Student: The target is the LPS export ABC transporter periplasmic protein LptC from Sphingobacteriaceae.

Target sequence: MNFRACLLYTFLICILFTQAACENNLRDVEEISSKKKSVPVDKSTGVEIIYSDSAVVQAKLITPELLHFKTDKPYYEMKKGVIIIFYDKAMQESSRVKSDYAIRRENEKQVDLRDNVVVNNKKGETFKSDELIWNENTKRFTSSKVVSVSMEGNTFYGTSFWANQDFSYYEMDQATGNFNLTNKQGF

Starting minibinder sequence: EEDEEEYLRFVLPNPSGKFSGIYLEDDILIVEANGKEFEFDLDESDTWYEITDDFEIYLEKIEV

The predicted pose of the binder on its target:
């Protein structure tokens, strides 16, 4: 090993020692993060929320626990499940949506339903997905996840799903499934 | 007769094919997609393949 190579290794070792002084930068980042104020959270149990238009009930949201985060962009979190019941003009249940988790951001007018999302409609159809988003303004449900539709032993799957609130009309892309013909065969 | 189950498998592979329903009326299968109804006579064939500019459907009778 020549003298020039030895100096180069000594110089590189010294550079490594100077890199260890970067702790001040990490402390500055932690200080900035630690200055964030804790968020006030209200907890309510046994909650029902009524959605009305001109004193006519449109929907009812039921949850055992509602967490309200009072941030700059306030939101609700439902970690213990949710049921949303939709009503027709005669005040009869037209559809029922449930999930194990939901989040609602007040400024977006959306309820994001997650984990074991299940919908039942008047036709006896059952819709299932990992996520459905209810848009309160457009009155539509959408999903970027696979949605299954089941009735009378038939099951269909699709993507890019949307439906109206009573789930009487829906659309999906790349739909696949099996239609049971056994009863038609009536042999 | 044996408890054989017969199914109709369908696939809409085209992303613009907006599936919105399927039902059976007398031996005619009706598939609703893209605001239209497509009719398939189940007595005429065991497979069907239909292609348009914005719709593609495949149907096949299968046994389990």
């Amino acid at each position: 090993m020549n003298f020039r190579a030895c100096l180069l290794y000594t110089f590189l070792i010294c550079i490594l020692f100077t890199q260890a002084a970067c702790e001040n930068n990490l402390r500055d980042v932690e200080e900035i993060s630690s200055k964030k104020k804790s968020v006030p959270v209200d907890k309510s149990t046994g909650v029902e929320i009524i959605y009305s238009d001109s004193a006519v009930v449109q929907a009812k949201l039921i949850t055992p626990e509602l967490l309200h985060f009072k941030t700059d962009k306030p939101y609700y979190e439902m970690k213990k499940g949710v049921i949303i019941i939709f009503y027709d003009k005669a005040m009869q249940e037209s559809s029922r949506v449930k999930s194990d988790y939901a989040i609602r951001r007040e400024n977006e007018k959306q309820v994001d339903l997650r984990d074991n999302v299940v919908v039942n409609n008047k036709k006896g159809e059952t819709f299932k997905s990992d996520e459905l988003i209810w848009n309160e303004n457009t009155k539509r449900f959408t999903s970027s996840k696979v949605v299954s539709v089941s009735m009378e032993g038939n099951t269909f799957y699709g993507t890019s799903f949307w439906a109206n609130q009573d789930f009487s009309y829906y659309e999906m892309d790349q739909a696949t499934g099996n239609f049971n013909l056994t009863n038609k065969q009536g042999f | 007769e044996e408890d054989e189950e017969e199914y109709l498998r369908f696939v809409l592979p085209n992303p613009s094919g907006k599936f919105s329903g399927i039902y059976l009326e007398d031996d005619i299968l009706i598939v609703e997609a893209n605001g239209k109804e497509f009719e398939f006579d189940l007595d005429e064939s065991d497979t069907w393949y239909e292609i348009t500019d914005d719709f593609e459907i495949y149907l096949e009778k299968i046994e389990v």

Tutor: Every structure and every change in binding we discuss is a prediction, not a measurement.

Student: Consider E6->N with L29->Y in the binder. Does the pair raise, lower, or preserve binding?

Tutor: It lowers predicted binding, so the start remains the running best. E6, in the binder's first strand, lies against target L181 and makes backbone hydrogen bonds to it and T182. Binder L29 has no consistent target contact. The edited design cannot be placed reliably on the target, so neither edit can be singled out.

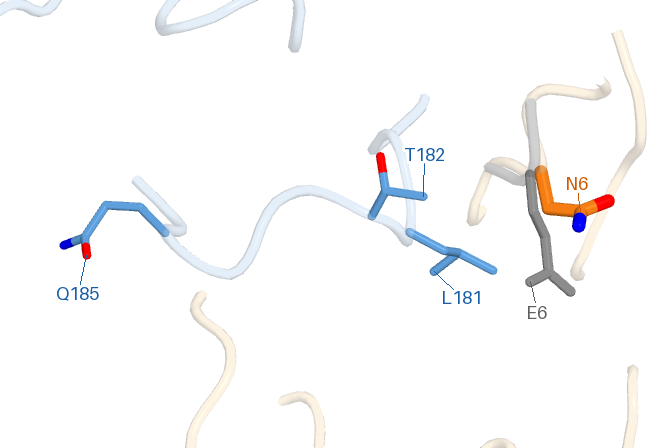
E6->N beside target L181, T182 and Q185, with the old side chain gray, the new one orange and target residues blue. In every panel, a dashed line is a polar contact in that particular model; a bond that most other predictions lack is treated as absent in the text.

Student: Quick question: do R9->K and P15->I make it bind better?

Tutor: No, it is predicted to bind worse, and both edits are dropped. Binder R9 only grazes target G177 and N178, while loop residue P15 grazes target D173 and Q174. The new binding arrangement is uncertain, and such faint contacts do not explain the loss.

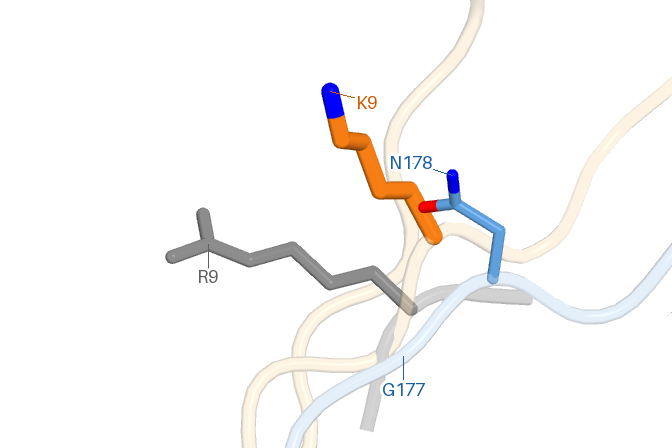
R9->K beside target G177 and N178.

Student: After E6->H and F19->Q, does binding go down?

Tutor: Yes, predicted binding goes down, so we keep the start. F19, in the binder's second strand, nestles against target Y170, M172 and A175 and shares a backbone hydrogen bond with M172. Polar glutamine plausibly suits that greasy patch poorly. But the edit beside target L181 could also contribute, and there is no dependable model of the new complex.

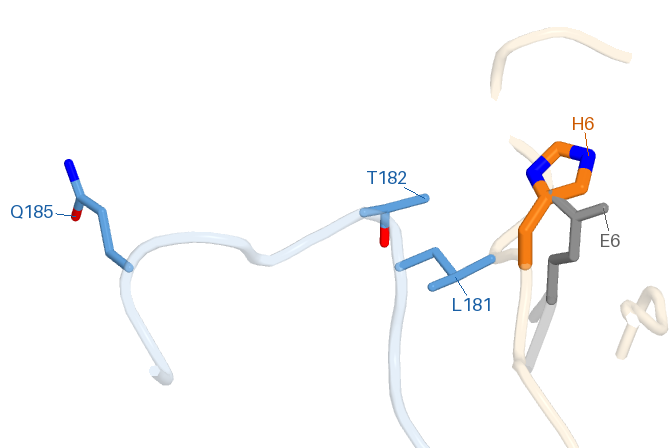
E6->H beside target L181, T182 and Q185.

Student: Consider E4->Y with F19->L. Is binding raised, lowered, or preserved?

Tutor: Roughly preserved in the prediction, so the running best stays. Binder Y4 loses the glutamate's faint touch on target T182. Binder L19 keeps the backbone bond to target M172 and contact with A175, but stops packing against Y170 and M172. Elsewhere, binder P13 and P15 engage target Q174, while binder F10 loses packing against target T176 and G177. A smaller hydrophobic residue seems tolerable at position 19, perhaps because gains offset losses.

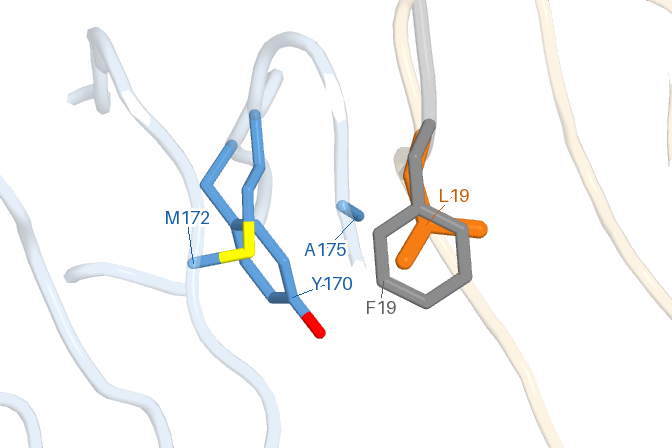
F19->L beside target Y170, M172 and A175.

Student: Do V11->L and L42->K make it bind better?

Tutor: No, computed binding stays about the same, and neither is kept. Binder position 11 goes from resting on target T176 to skimming it and A175, and position 42 lets go of target L181. Binder L24 and K61 now meet L181 instead, which may compensate. Binder E5 also gains a hydrogen bond to target N180, while binder Y7 loses its packing against target N178.

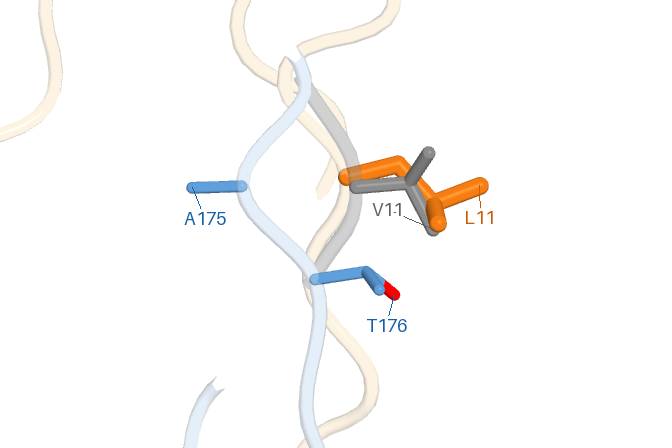
V11->L beside target A175 and T176.

Student: After F19->Y, I22->N, L42->F and I62->Q, does binding fall?

Tutor: Yes, it is predicted to fall, and the design is set aside. Binder I22 sits against target F156 and F179, where asparagine would put a polar amide against aromatic rings. That is a plausible cost, but binder positions 19 and 42 also make hydrophobic contacts, and I62 brushes target N178. With no trustworthy new structure, the cause stays open.

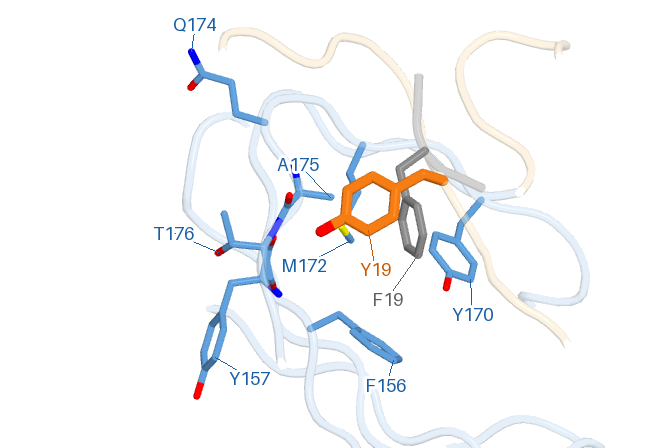
F19->Y laid onto the earlier design's pose, near target F156, Y170, M172 and A175.

Student: Consider E5->N, F19->W, D27->V and D43->W. What happens to binding?

Tutor: It drops in the prediction, so the start still stands. Binder E5 only skims target N180 and T182, and the two loop aspartates have no stable target contact. Tryptophan may be too bulky beside target Y170, M172 and A175, though the other edits and an uncertain binding arrangement make that a guess.

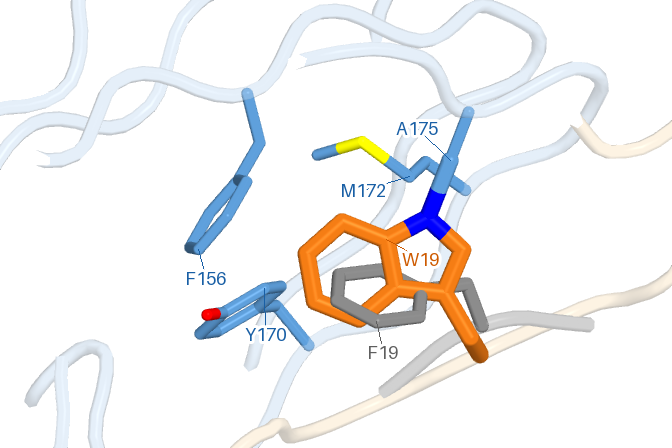
F19->W beside target F156, Y170, M172 and A175.

Student: Do N14->R and K61->R improve binding?

Tutor: Yes, predicted binding goes up, and this design becomes the running best. Before and after, binder position 14 only grazes target Q174, and position 61 grazes target L181. The gains appear in the binder's loop: P13 makes a backbone hydrogen bond to target Q174, and P15 settles against it. R14 may favor that loop shape, but its effect cannot be separated from that of R61.

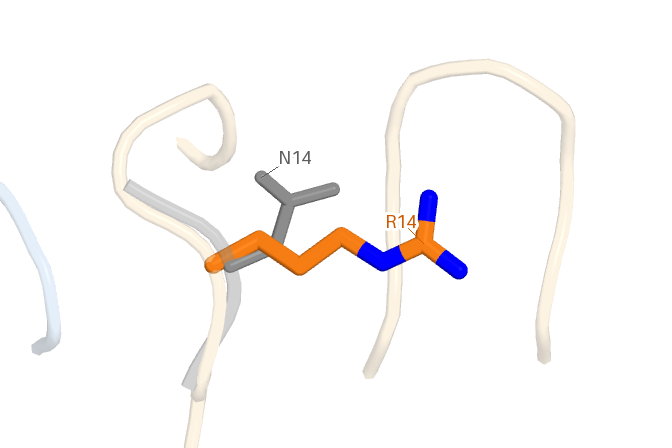
N14->R, with no target residue near enough to draw.

Student: After R9->Q, does binding go down?

Tutor: Yes, modelled binding goes down, so R9 stays. Either side chain touches target G177 and N178 only lightly. However, binder P13 and P15 lose their hold on target Q174, while binder L24 gains contact with target F187. The cost may therefore be indirect, through the loop.

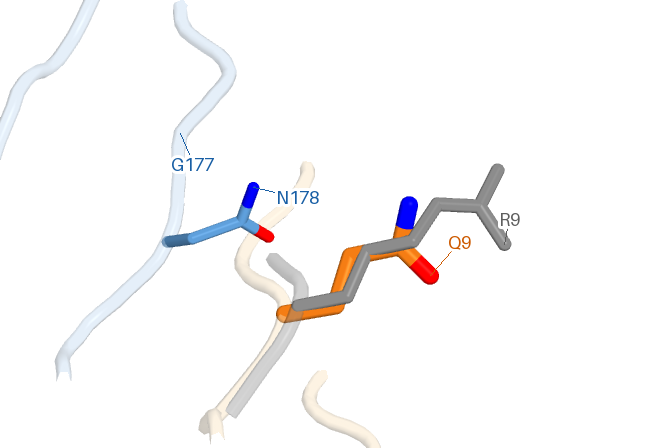
R9->Q beside target G177 and N178.

Student: Consider L8->T, L12->I, P15->A and I22->V. Do they raise, lower, or preserve binding?

Tutor: They lower predicted binding sharply, and none is kept. In the running best, binder L8 and L12 pair backbones with target F179 and A175. The side chains of binder L8, P15 and I22 cover target L181, Q174 and the F156/F179 pair, respectively. Shrinking all three may strip away packing, although the new complex is too uncertain to show it.

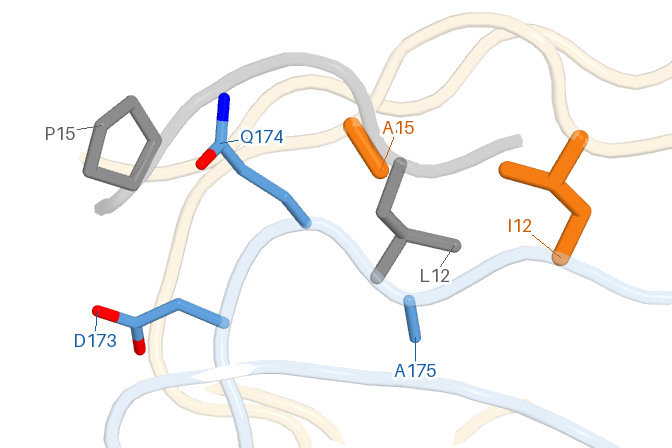
L12->I and P15->A laid onto the earlier design's pose, near target D173, Q174 and A175.

Student: Quick question: does F10->L make it bind better?

Tutor: Yes, predicted binding rises, and L10 joins the running best. Leucine keeps the contact with target F156 and the backbone bonds to T176 and G177, while giving up the ring's packing against A175, T176 and G177. Binder F19 now reaches target F156 too. The smaller side chain may let its neighbor fit more snugly, so a residue can touch less and still serve the interface better.

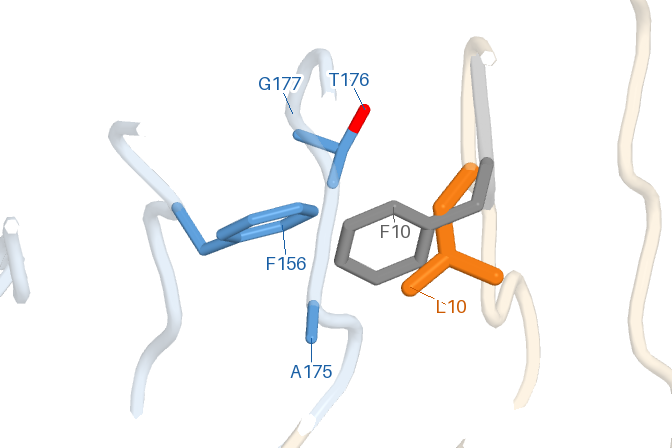
F10->L beside target F156, A175, T176 and G177.

Student: After E4->A, L8->K, P15->E and L24->F, does binding fall?

Tutor: Yes, steeply in the prediction, so all are discarded. Beforehand, binder L8 lies against target L181, binder P15 against target Q174, and binder L24 against target F179 and K184, while E4 is peripheral. A charged lysine beside a leucine could be costly, as could crowding at position 24, but no reliable structure emerges to settle it.

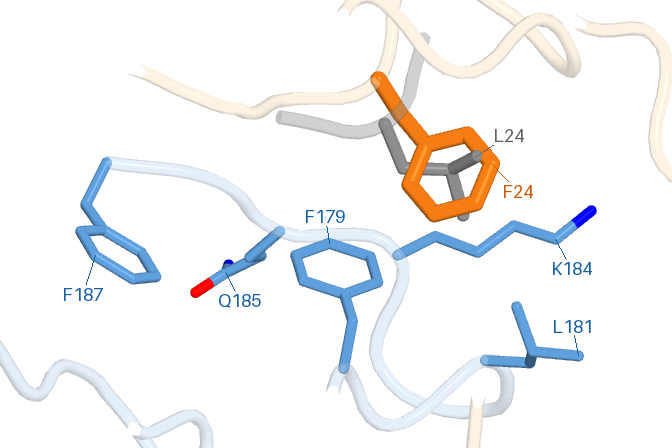
L24->F near target F179, L181, K184 and F187.

Student: Consider P13->S alone. Is binding raised, lowered, or preserved?

Tutor: Greatly lowered, by prediction, so proline stays. Its backbone hydrogen bond to target Q174 disappears, and serine finds no lasting contact. Binder P15 also leaves Q174, and binder L10 loses its backbone bond to target T176. Proline restricts backbone rotation, so it probably holds this stretch in a shape that fits the target.

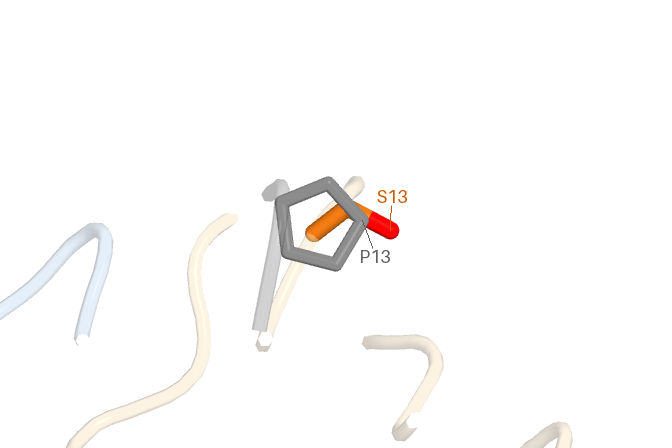
P13->S, with no target residue near enough to draw.

Student: Do E5->S and L24->M make it bind better?

Tutor: No, expected binding stays about level, and the running best is unchanged. Binder S5 still skims target T182 but no longer N180. Binder M24 keeps leucine's contacts with target F179 and K184 and adds L181. A flexible hydrophobic chain seems acceptable here, though the extra contact brings the pair no clear gain.

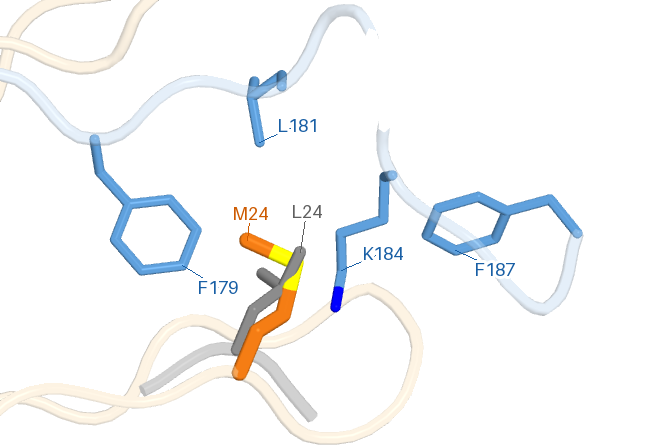
L24->M near target F179, L181, K184 and F187.

Student: After P15->L, K18->R, F19->Y and L42->V, does binding go down?

Tutor: Yes, predicted binding goes far down, and none is carried forward. Binder K18 lies along target E171 and forms a salt bridge with D173. Binder F19 fits against target F156, Y170, M172 and A175, while the other two positions touch target Q174 and L181. Both designs containing Y19 fare worse, perhaps because its hydroxyl is awkward to bury, but both carry other edits and neither gives a dependable complex.

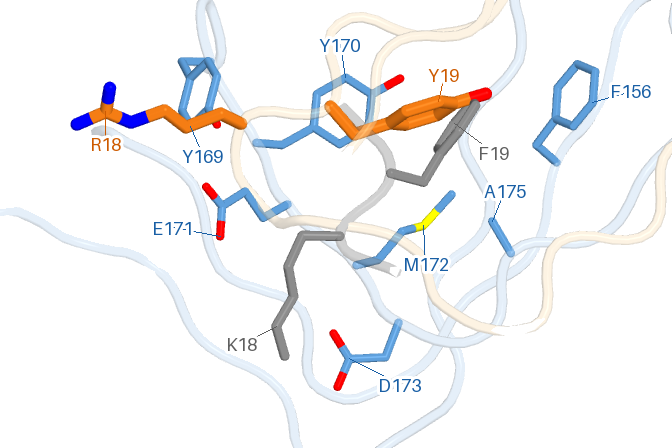
F19->Y and K18->R laid onto the earlier design's pose, near target F156, Y170, M172 and D173.

Student: Consider L10->Q with P13->S. What happens to binding?

Tutor: It is predicted to fall heavily, so the running best stands. The edits put a polar group where binder L10 meets target F156 and remove the proline that bonds to target Q174. The new placement is uncertain, and since P13->S is very damaging alone, this says little about glutamine.

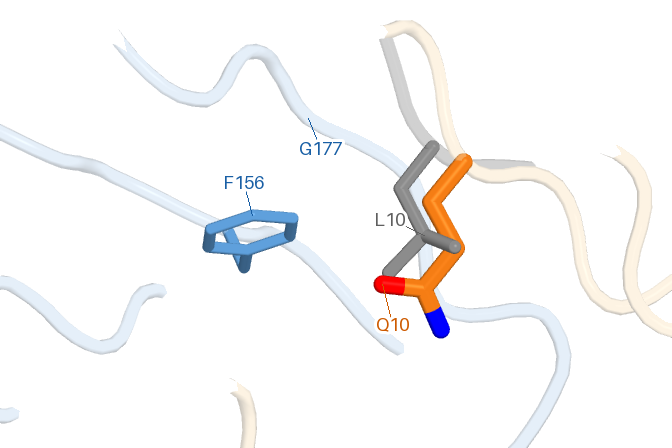
L10->Q beside target F156 and G177.

Student: Do L10->Q, R14->K, P15->S and E32->T improve binding?

Tutor: No, computed binding is much worse, and they are dropped. Binder Q10 still touches target F156 and pairs with G177, but loses the bond to T176. The binder's loop loosens from target Q174: K14 loses contact, S15 only grazes it, and P13 loses its hydrogen bond. Binder E6 also loses its bond to target T182, while position 32 stays off the interface. A polar residue against F156 and a slacker loop could both contribute.

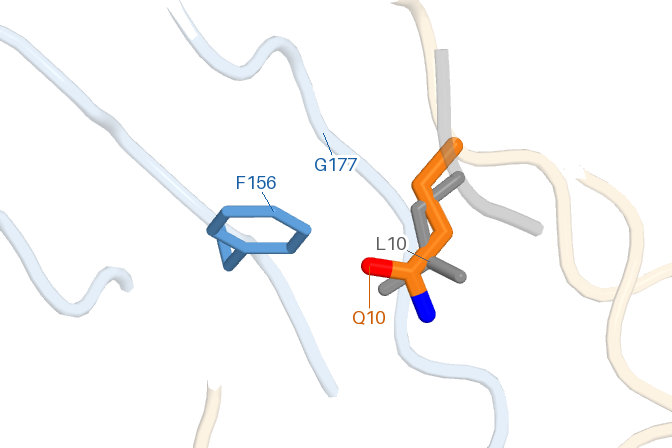
L10->Q with target F156 and G177.

Student: After L8->I, L10->I, V11->S and P15->D, does binding go down?

Tutor: No, predicted binding goes up instead, making this the running best. Binder I8 and I10 keep the leucines' backbone bonds and their packing against target L181 and F156, and binder S11 remains a light contact. Binder D15 hydrogen-bonds to target Q174 as P13's bond is lost, though it sits near the like charge of target D173. Isoleucine favors strand conformations and may steady the pairing, but no single edit can take the credit.

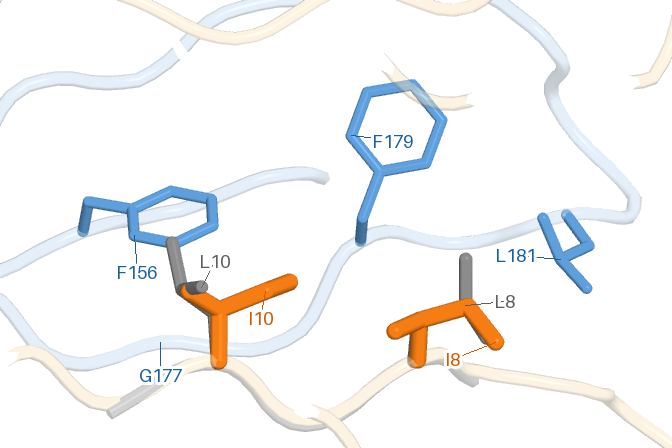
L10->I and L8->I beside target F156, G177, F179 and L181.

Student: Which design is best overall?

Tutor: That one, which carries L8->I, F10->I, V11->S, N14->R, P15->D and K61->R relative to the start. It is predicted to bind far better than the start, and its interface is modelled with confidence.

Final sequence: EEDEEEYIRISLPRDSGKFSGIYLEDDILIVEANGKEFEFDLDESDTWYEITDDFEIYLERIEV

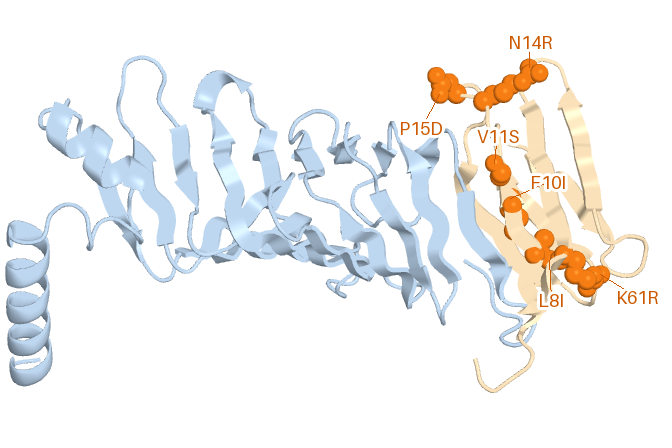
The whole final complex, with the target pale blue, the binder pale orange and side chains that differ from the start as orange spheres.

Student: So what does this target want from a binder?

Tutor: The predictions favor backbone pairing backed by hydrophobic packing. Binder positions 6, 8, 10, 12 and 19 pair with target L181, F179, G177, A175 and M172, respectively. Aliphatic side chains suit binder positions 8 and 10: leucine outdoes phenylalanine at 10, and the best design has isoleucine at both. Binder F19, I22 and L24 cover the target's patch around F156, M172 and F179, with leucine apparently tolerated at 19 and methionine at 24.

At the polar edge, the favored designs keep binder K18 by target D173 and a loop that engages target Q174. Single edits support retaining binder P13 and R9. The predictions also lean against polar or charged residues at binder positions 8, 10, 19 and 22, and against tyrosine or tryptophan at 19, though those warnings come from designs with several edits at once.